# Mutating a minibinder against a cupin domain

The target is an (S)-ureidoglycine aminohydrolase cupin domain-containing protein.

Target sequence: MIWDGTDVNPAAPTKVTVVNHNDNPQEWSEYHFTEPAEGPQVAGELFFIREGGSTGTHLSGMWRSGKGIAGSDTDPDGTLRTPYTGVLGHETILLLEGEVEVRETESGRVTNYRAGDLIGLNSGQHITWTSKGSFTKKLWVITTDRLPE

Starting binder, 72 residues: MKVTVRVYRNDSGERVFIFDVREYGEDGSRLRRIVIVVMESIPESTVREAFETYVREARREVIRLLREVKRR

Folding the sequences together gives this model.
């Protein structure tokens, strides 16, 4: 489904995308979203690798937070706390740098992760994500179960 | 300044809008890029409040596009 002068959910990208996450390129975008309960959030920065795929069901890229990076609820040391609901789909994460705490809202369960850990977040799940310390970076992939109509 | 919107459907069938806001300086240099994710169920007033601290032109364009995508 496409609106305005830019194709939304375009045909598959025509280029092989190559990014070494250690090269620290590139155009990062401030990440803003609105939580149903907690309201507007600013939580770090995004860099997209895939922006929907041919069916609009695949998104992927990197995300970062830390000192000097935008965040609604940040400490001077760069620690970012943000509520998050997986409104775009199921999310698979490789934590590239830093440490993260995830609190599951419904169960109250708290899990701590470090660089190298793989994290799975369910579509629609409401959590509190805390990126600890001066810098955190992740690779993320979001997919949806919904087939195109 | 340039603002575009992408429309996705999530697993519950609700539309999710992703606004891409690109702000440029007078010399054409890129000042800032913002990605804003909004579920269709979020009221326009909440989106407007979230943008209160931004350049008014960017807010106006985001709200214009939000109204267009919701109408369609």
């Amino acid at each position: 489904m496409i609106w305005d002068g830019t194709d939304v959910n375009p045909a598959a990208p025509t280029k092989v995308t190559v990014v070494n996450h250690n090269d620290n390129p590139q155009e990062w975008s401030e990440y803003h979203f609105t939580e149903p309960a907690e309201g507007p959030q600013v939580a770090g920065e995004l860099f997209f690798i895939r922006e929907g795929g041919s069916t609009g069901t695949h998104l992927s890229g990197m995300w970062r937070s830390g000192k000097g990076i935008a965040g609604s609820d940040t400490d001077p040391d760069g620690t970012l706390r943000t509520p998050y609901t997986g409104v775009l789909g199921h999310e698979t994460i490789l934590l590239l740098e830093g440490e993260v705490e995830v609190r599951e809202t419904e169960s109250g369960r708290v899990t701590n992760y470090r660089a190298g850990d793989l994290i799975g977040l369910n579509s629609g799940q409401h959590i509190t994500w805390t990126s600890k310390g001066s810098f955190t970076k992740k690779l993320w992939v979001i997919t949806t179960d919904r087939l195109p109509e | 300044m340039k603002v575009t919107v992408r429309v996705y459907r999530n697993d519950s069938g609700e539309r999710v809008f992703i606004f891409d806001v690109r702000e440029y300086g007078e010399d054409g240099s890129r000042l800032r890029r913002i990605v804003i994710v909004v579920m269709e169920s979020i009221p326009e007033s909440t989106v407007r409040e979230a943008f209160e601290t931004y350049v008014r032109e960017a807010r106006r364009e985001v709200i214009r596009l939000l109204r267009e995508v919701k109408r369609r």

The binder's third strand pairs, backbone to backbone, with the target strand running from Glu30 to Thr34. Its first two strands reach target Glu51, Val87 and Leu88, and its first helix meets target Pro40. All structures and effects here come from computation rather than experiment.

Each variant mutates the incumbent, the best binder so far, and is compared with it.

## 1. I34L

Problem: How would predicted binding shift if the binder took on I34L?

Solution: It would likely weaken sharply. Ile34, in the third strand, rests against target Glu30 and His32, but with leucine no reliable pose emerges. Isoleucine branches at its beta carbon, which favors strands, and that shape may matter here.

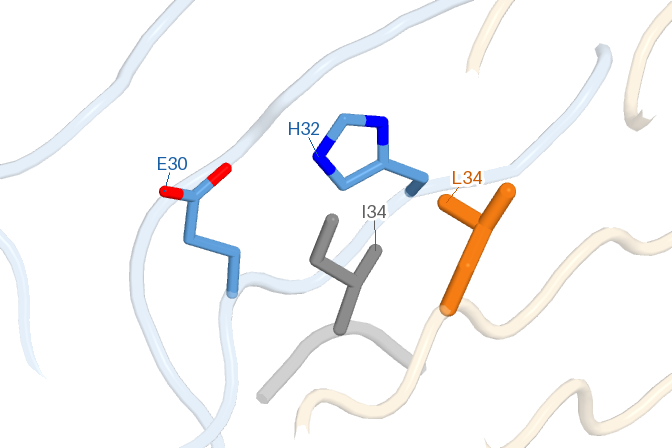
I34L laid onto the incumbent's pose near target Glu30 and His32, with the old side chain gray, the new one orange and target residues blue. The close-ups each come from a single predicted structure, whose polar contacts are dashed; some don't hold up in repeat predictions, and the text doesn't count them.

## 2. Y8F

Problem: Does Y8F sacrifice predicted binding strength?

Solution: Yes, a great deal. Tyr8, in the first strand, hydrogen-bonds to the backbone of target Glu51 and lies against Gly52, Gly56, Leu59 and Leu88. Phenylalanine loses the bond and touches only target Leu88 and Thr144 as the pose shifts. The hydroxyl probably anchors the ring.

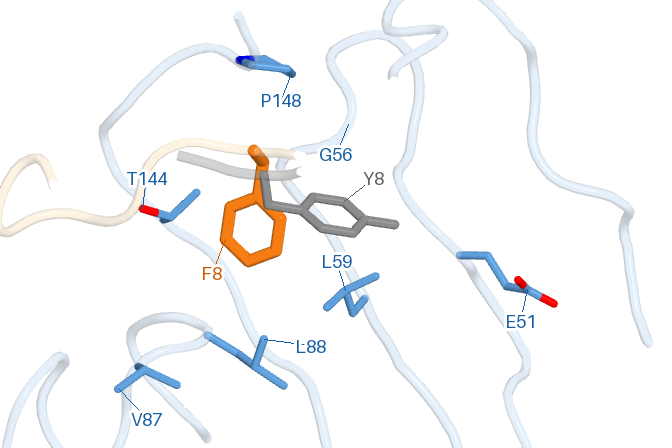
Y8F with target Glu51, Leu59, Leu88 and Thr144.

## 3. R32G+V37Y

Problem: Had the binder carried R32G+V37Y, would it be expected to hold on more firmly?

Solution: No, far less firmly. In the third strand, Arg32 forms a salt bridge with target Glu30, while Val37 touches target Tyr31 and pairs with the backbone of His32 and Thr34. The variant has no dependable pose. Glycine may loosen the strand or tyrosine may crowd it; their effects cannot be separated.

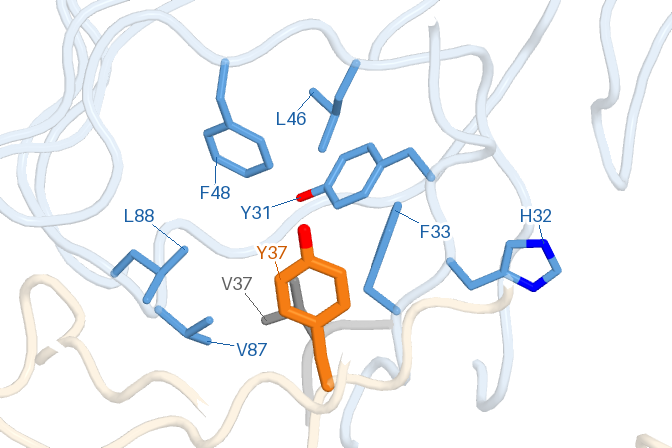
V37Y laid onto the incumbent's pose near target Tyr31, His32 and Phe33.

## 4. D20R

Problem: How does D20R look for predicted binding?

Solution: Promising: binding improves. Asp20, in the second strand, has no lasting target contact. Arginine reaches target Phe48 and forms a salt bridge with Glu51, so a long, positive side chain seems to suit this acidic spot. Binder Arg33 also gains a salt bridge with target Glu27. This variant becomes the incumbent.

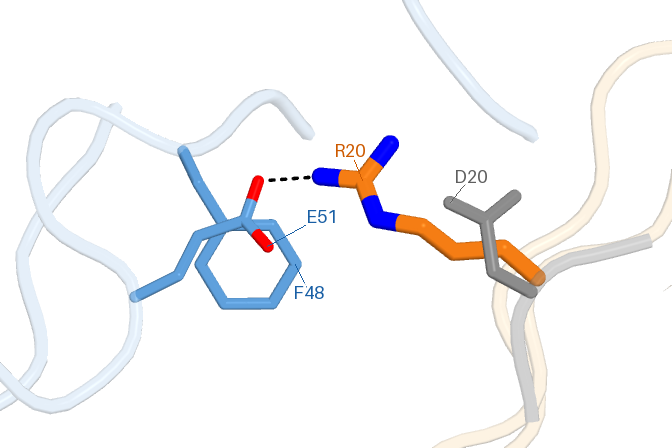
D20R with target Phe48 and Glu51.

## 5. V35Q

Problem: What's the likely effect of V35Q?

Solution: Likely a loss in binding. Val35, in the third strand, sits against target Ser29, Leu46 and Phe48. Glutamine keeps these contacts and the backbone pairing, and even adds a hydrogen bond to Ser29, but binder Arg20 loses touch with target Phe48. A polar amide probably suits this greasy patch poorly.

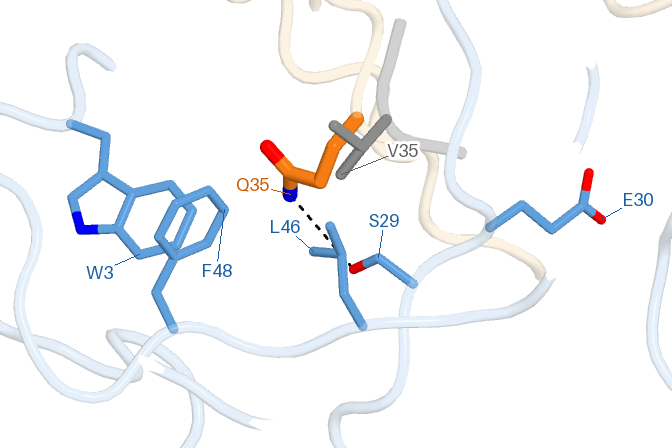
V35Q with target Ser29, Leu46 and Phe48.

## 6. T46V

Problem: How would predicted binding shift with T46V?

Solution: It would probably not shift. Thr46, in the first helix, only grazes target Thr34, and valine only grazes Thr34 and Pro40. Trading a hydroxyl for a methyl seems to matter little with so light a contact. Thr46 stays.

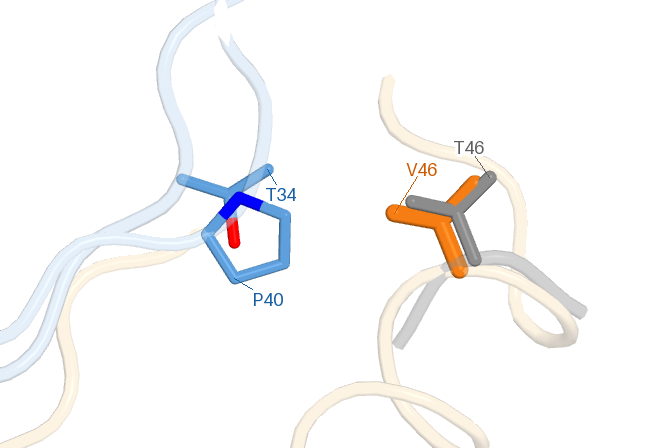
T46V with target Thr34 and Pro40.

## 7. R32E

Problem: Does R32E cost predicted binding strength?

Solution: Yes, heavily. The salt bridge from Arg32 to target Glu30 disappears and the pose moves. Glu32 instead hydrogen-bonds to target Ser29 and pairs with the Glu30 backbone, previously the role of binder Arg33. Repulsion between the glutamates may push the strand out of register.

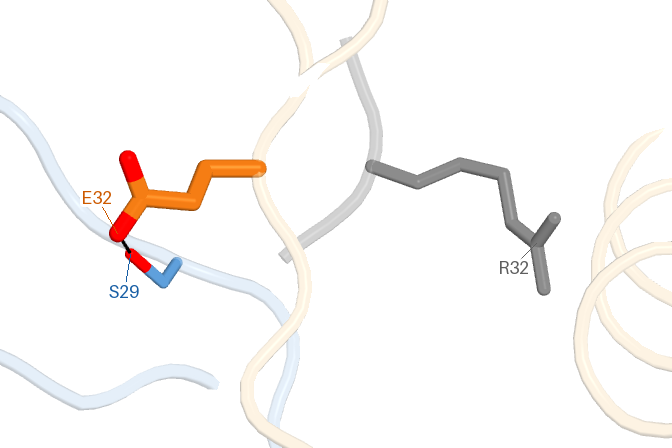
R32E near target Ser29, with the old binder laid onto the new pose.

## 8. N10Y

Problem: With N10Y, would the binder be expected to grip more firmly?

Solution: No, less firmly. Asn10, in the first strand, hydrogen-bonds to the backbone of target Val87. Tyrosine replaces that bond with packing against Val87 and Leu88, and binder Asp11 loses its bond to the target's Arg146 backbone. The added surface apparently cannot make up for these polar links.

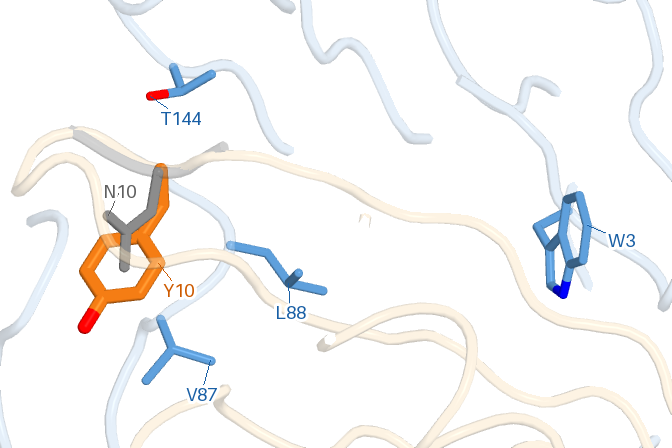
N10Y with target Val87, Leu88 and Thr144.

## 9. R56P+V69A

Problem: How does R56P+V69A look for modelled binding?

Solution: Promising: binding improves. Both positions lie in the second helix and initially have no stable target contact. Pro56 still has none, but Ala69 now meets target Trp3, as do binder Glu68 and, through a backbone hydrogen bond, Val7. The helix may settle differently around the tryptophan, though neither mutation can be credited alone. Both enter the incumbent.

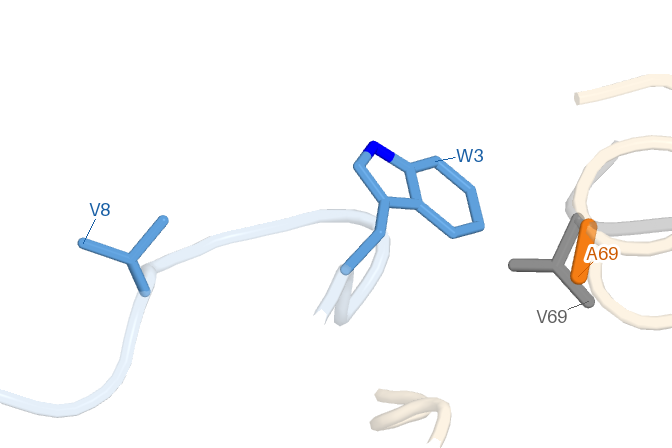
V69A with target Trp3 and Val8.

## 10. N10M+I36E

Problem: What's the likely effect of N10M+I36E?

Solution: Likely a large loss in binding. Met10 gives up the hydrogen bond to target Val87 and finds no lasting replacement. In the third strand, Ile36 rests on target His32, whereas Glu36 hydrogen-bonds to target Tyr31 and takes on the backbone pairing that belonged to binder Val37. The changed pose suggests a slipped strand, and either mutation could be responsible.

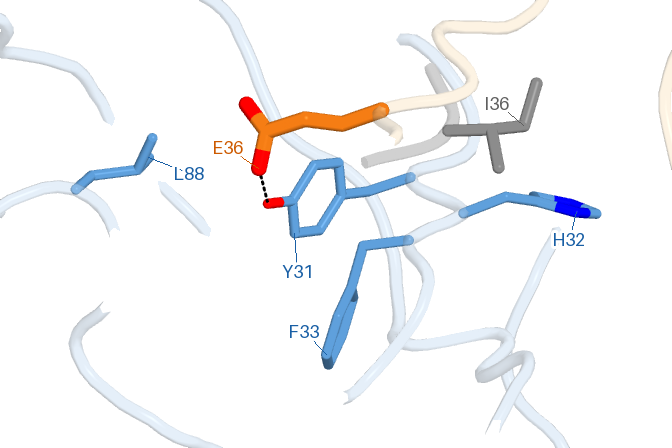
I36E with target Tyr31, His32 and Phe33.

## 11. I36L

Problem: How would predicted binding shift if the binder took on I36L?

Solution: It would probably strengthen. Leucine lies against target His32 just as isoleucine does, so its own contacts do not explain the gain. Elsewhere, binder Tyr54 gains a hydrogen bond to His32 and binder Thr46 meets target Pro40, although binder Val7 loses its bond to target Trp3. A subtle repacking may be the cause. Leu36 joins the incumbent.

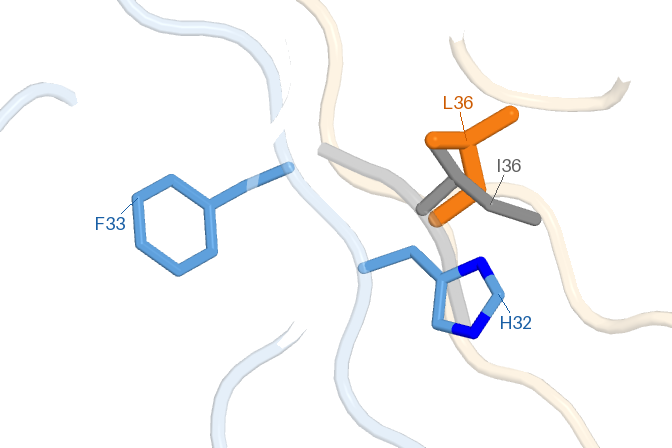
I36L with target His32 and Phe33.

## 12. M39Q+E52R

Problem: Does M39Q+E52R sacrifice predicted binding strength?

Solution: No, strength is preserved. In the third strand, Gln39 leans on target Val87 as methionine does. Loop position 52 makes no consistent target contact with either charge. The incumbent stands.

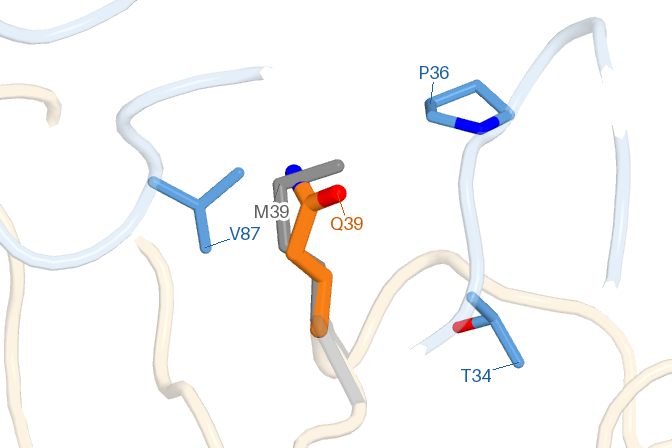
M39Q with target Thr34, Pro36 and Val87.

## 13. R33I+R72F

Problem: Had the binder carried R33I+R72F, would its predicted hold be firmer?

Solution: No, it would be looser. Ile33 keeps the third strand's backbone pairing and still touches target Glu27 and Ser29, but cannot form arginine's salt bridge with Glu27. At the binder's C-terminus, Phe72 meets target Trp3 as Arg72 does. Binder Tyr54 also loses its hydrogen bond to target His32. The missing salt bridge is a plausible cause, but neither mutation is tested alone.

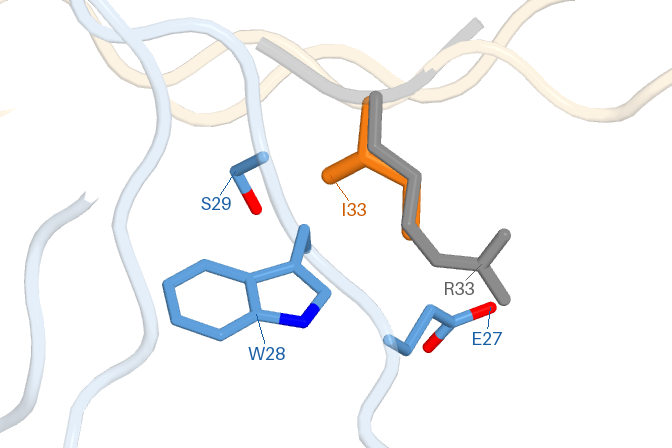
R33I with target Glu27, Trp28 and Ser29.

## 14. M39I

Problem: How does M39I look for predicted binding?

Solution: Very poor; binding deteriorates sharply. Met39 lies against target Val87, and with isoleucine no trustworthy pose is found. Methionine and glutamine are both flexible and unbranched near the backbone, so beta branching may not fit here.

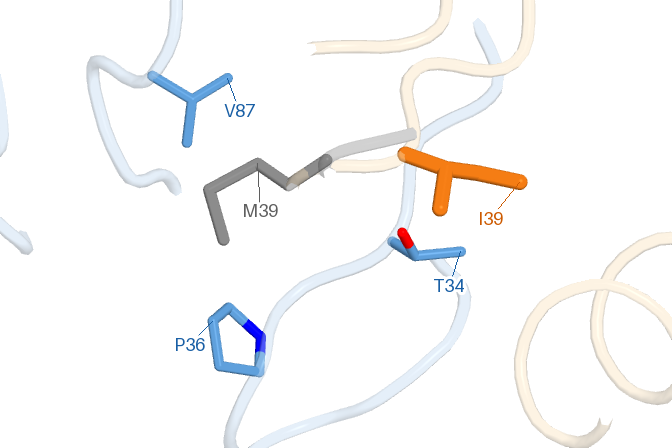
M39I laid onto the incumbent's pose near target Thr34, Pro36 and Val87.

## 15. M39Q

Problem: What's the likely effect of M39Q alone?

Solution: Likely no real change in binding. Glutamine again preserves the contact with target Val87, suggesting that shape matters more than hydrophobicity at this position. Met39 stays.

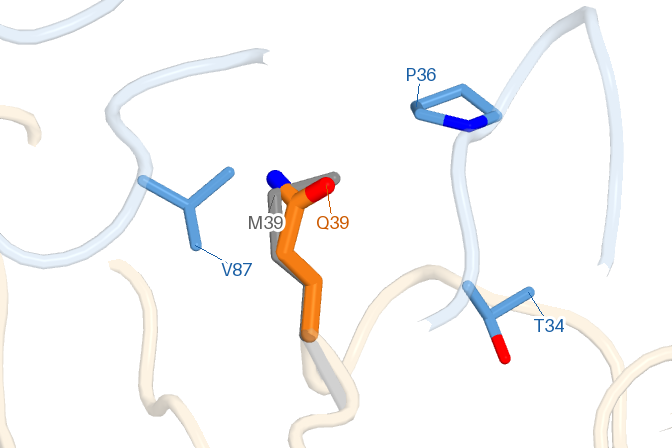
M39Q with target Thr34, Pro36 and Val87.

## 16. E52R

Problem: How would predicted binding shift with E52R alone?

Solution: It would probably not shift. Neither side chain engages the target steadily from this loop, and binder Val16 losing touch with target Val87 has no evident cost. Glu52 stays.

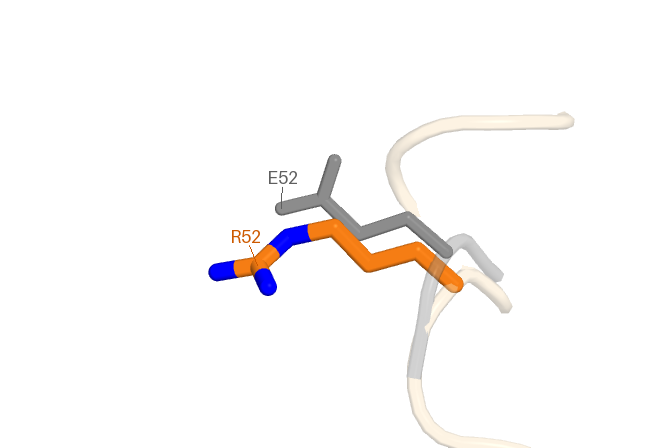
E52R, with no target residue close enough to draw.

## The resulting design and what the target wants

The best design carries D20R+I36L+R56P+V69A. It is predicted to bind far better than the start, with a confidently modelled interface.

Final sequence: MKVTVRVYRNDSGERVFIFRVREYGEDGSRLRRIVLVVMESIPESTVREAFETYVPEARREVIRLLREAKRR

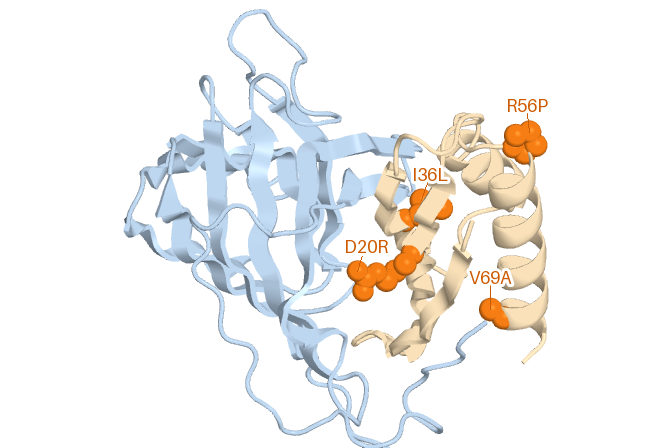
The final complex, with the target pale blue, the binder pale orange and side chains that differ from the start as orange spheres.

The predictions favor a third strand held in register with target Glu30 to Thr34. Along it, they prefer isoleucine at binder position 34, leucine at 36 against target His32, and a small nonpolar side chain such as Val35 against target Leu46 and Phe48. Position 39 accepts long, flexible methionine or glutamine.

They also favor positive charge facing the target's glutamates: Arg20 at Glu51, Arg32 at Glu30 and, less certainly, Arg33 at Glu27. Binder Tyr8 and Asn10 supply hydrogen bonds to the target backbone at Glu51 and Val87. Pro56 and Ala69 are favored as a pair, with the alanine beside target Trp3, while positions 46 and 52 tolerate the substitutions tried.

The predictions argue against removing those hydrogen-bonding groups, or placing an acid at 32, leucine at 34, a polar amide at 35 or isoleucine at 39. Even conservative swaps can carry a large predicted cost along the paired strand.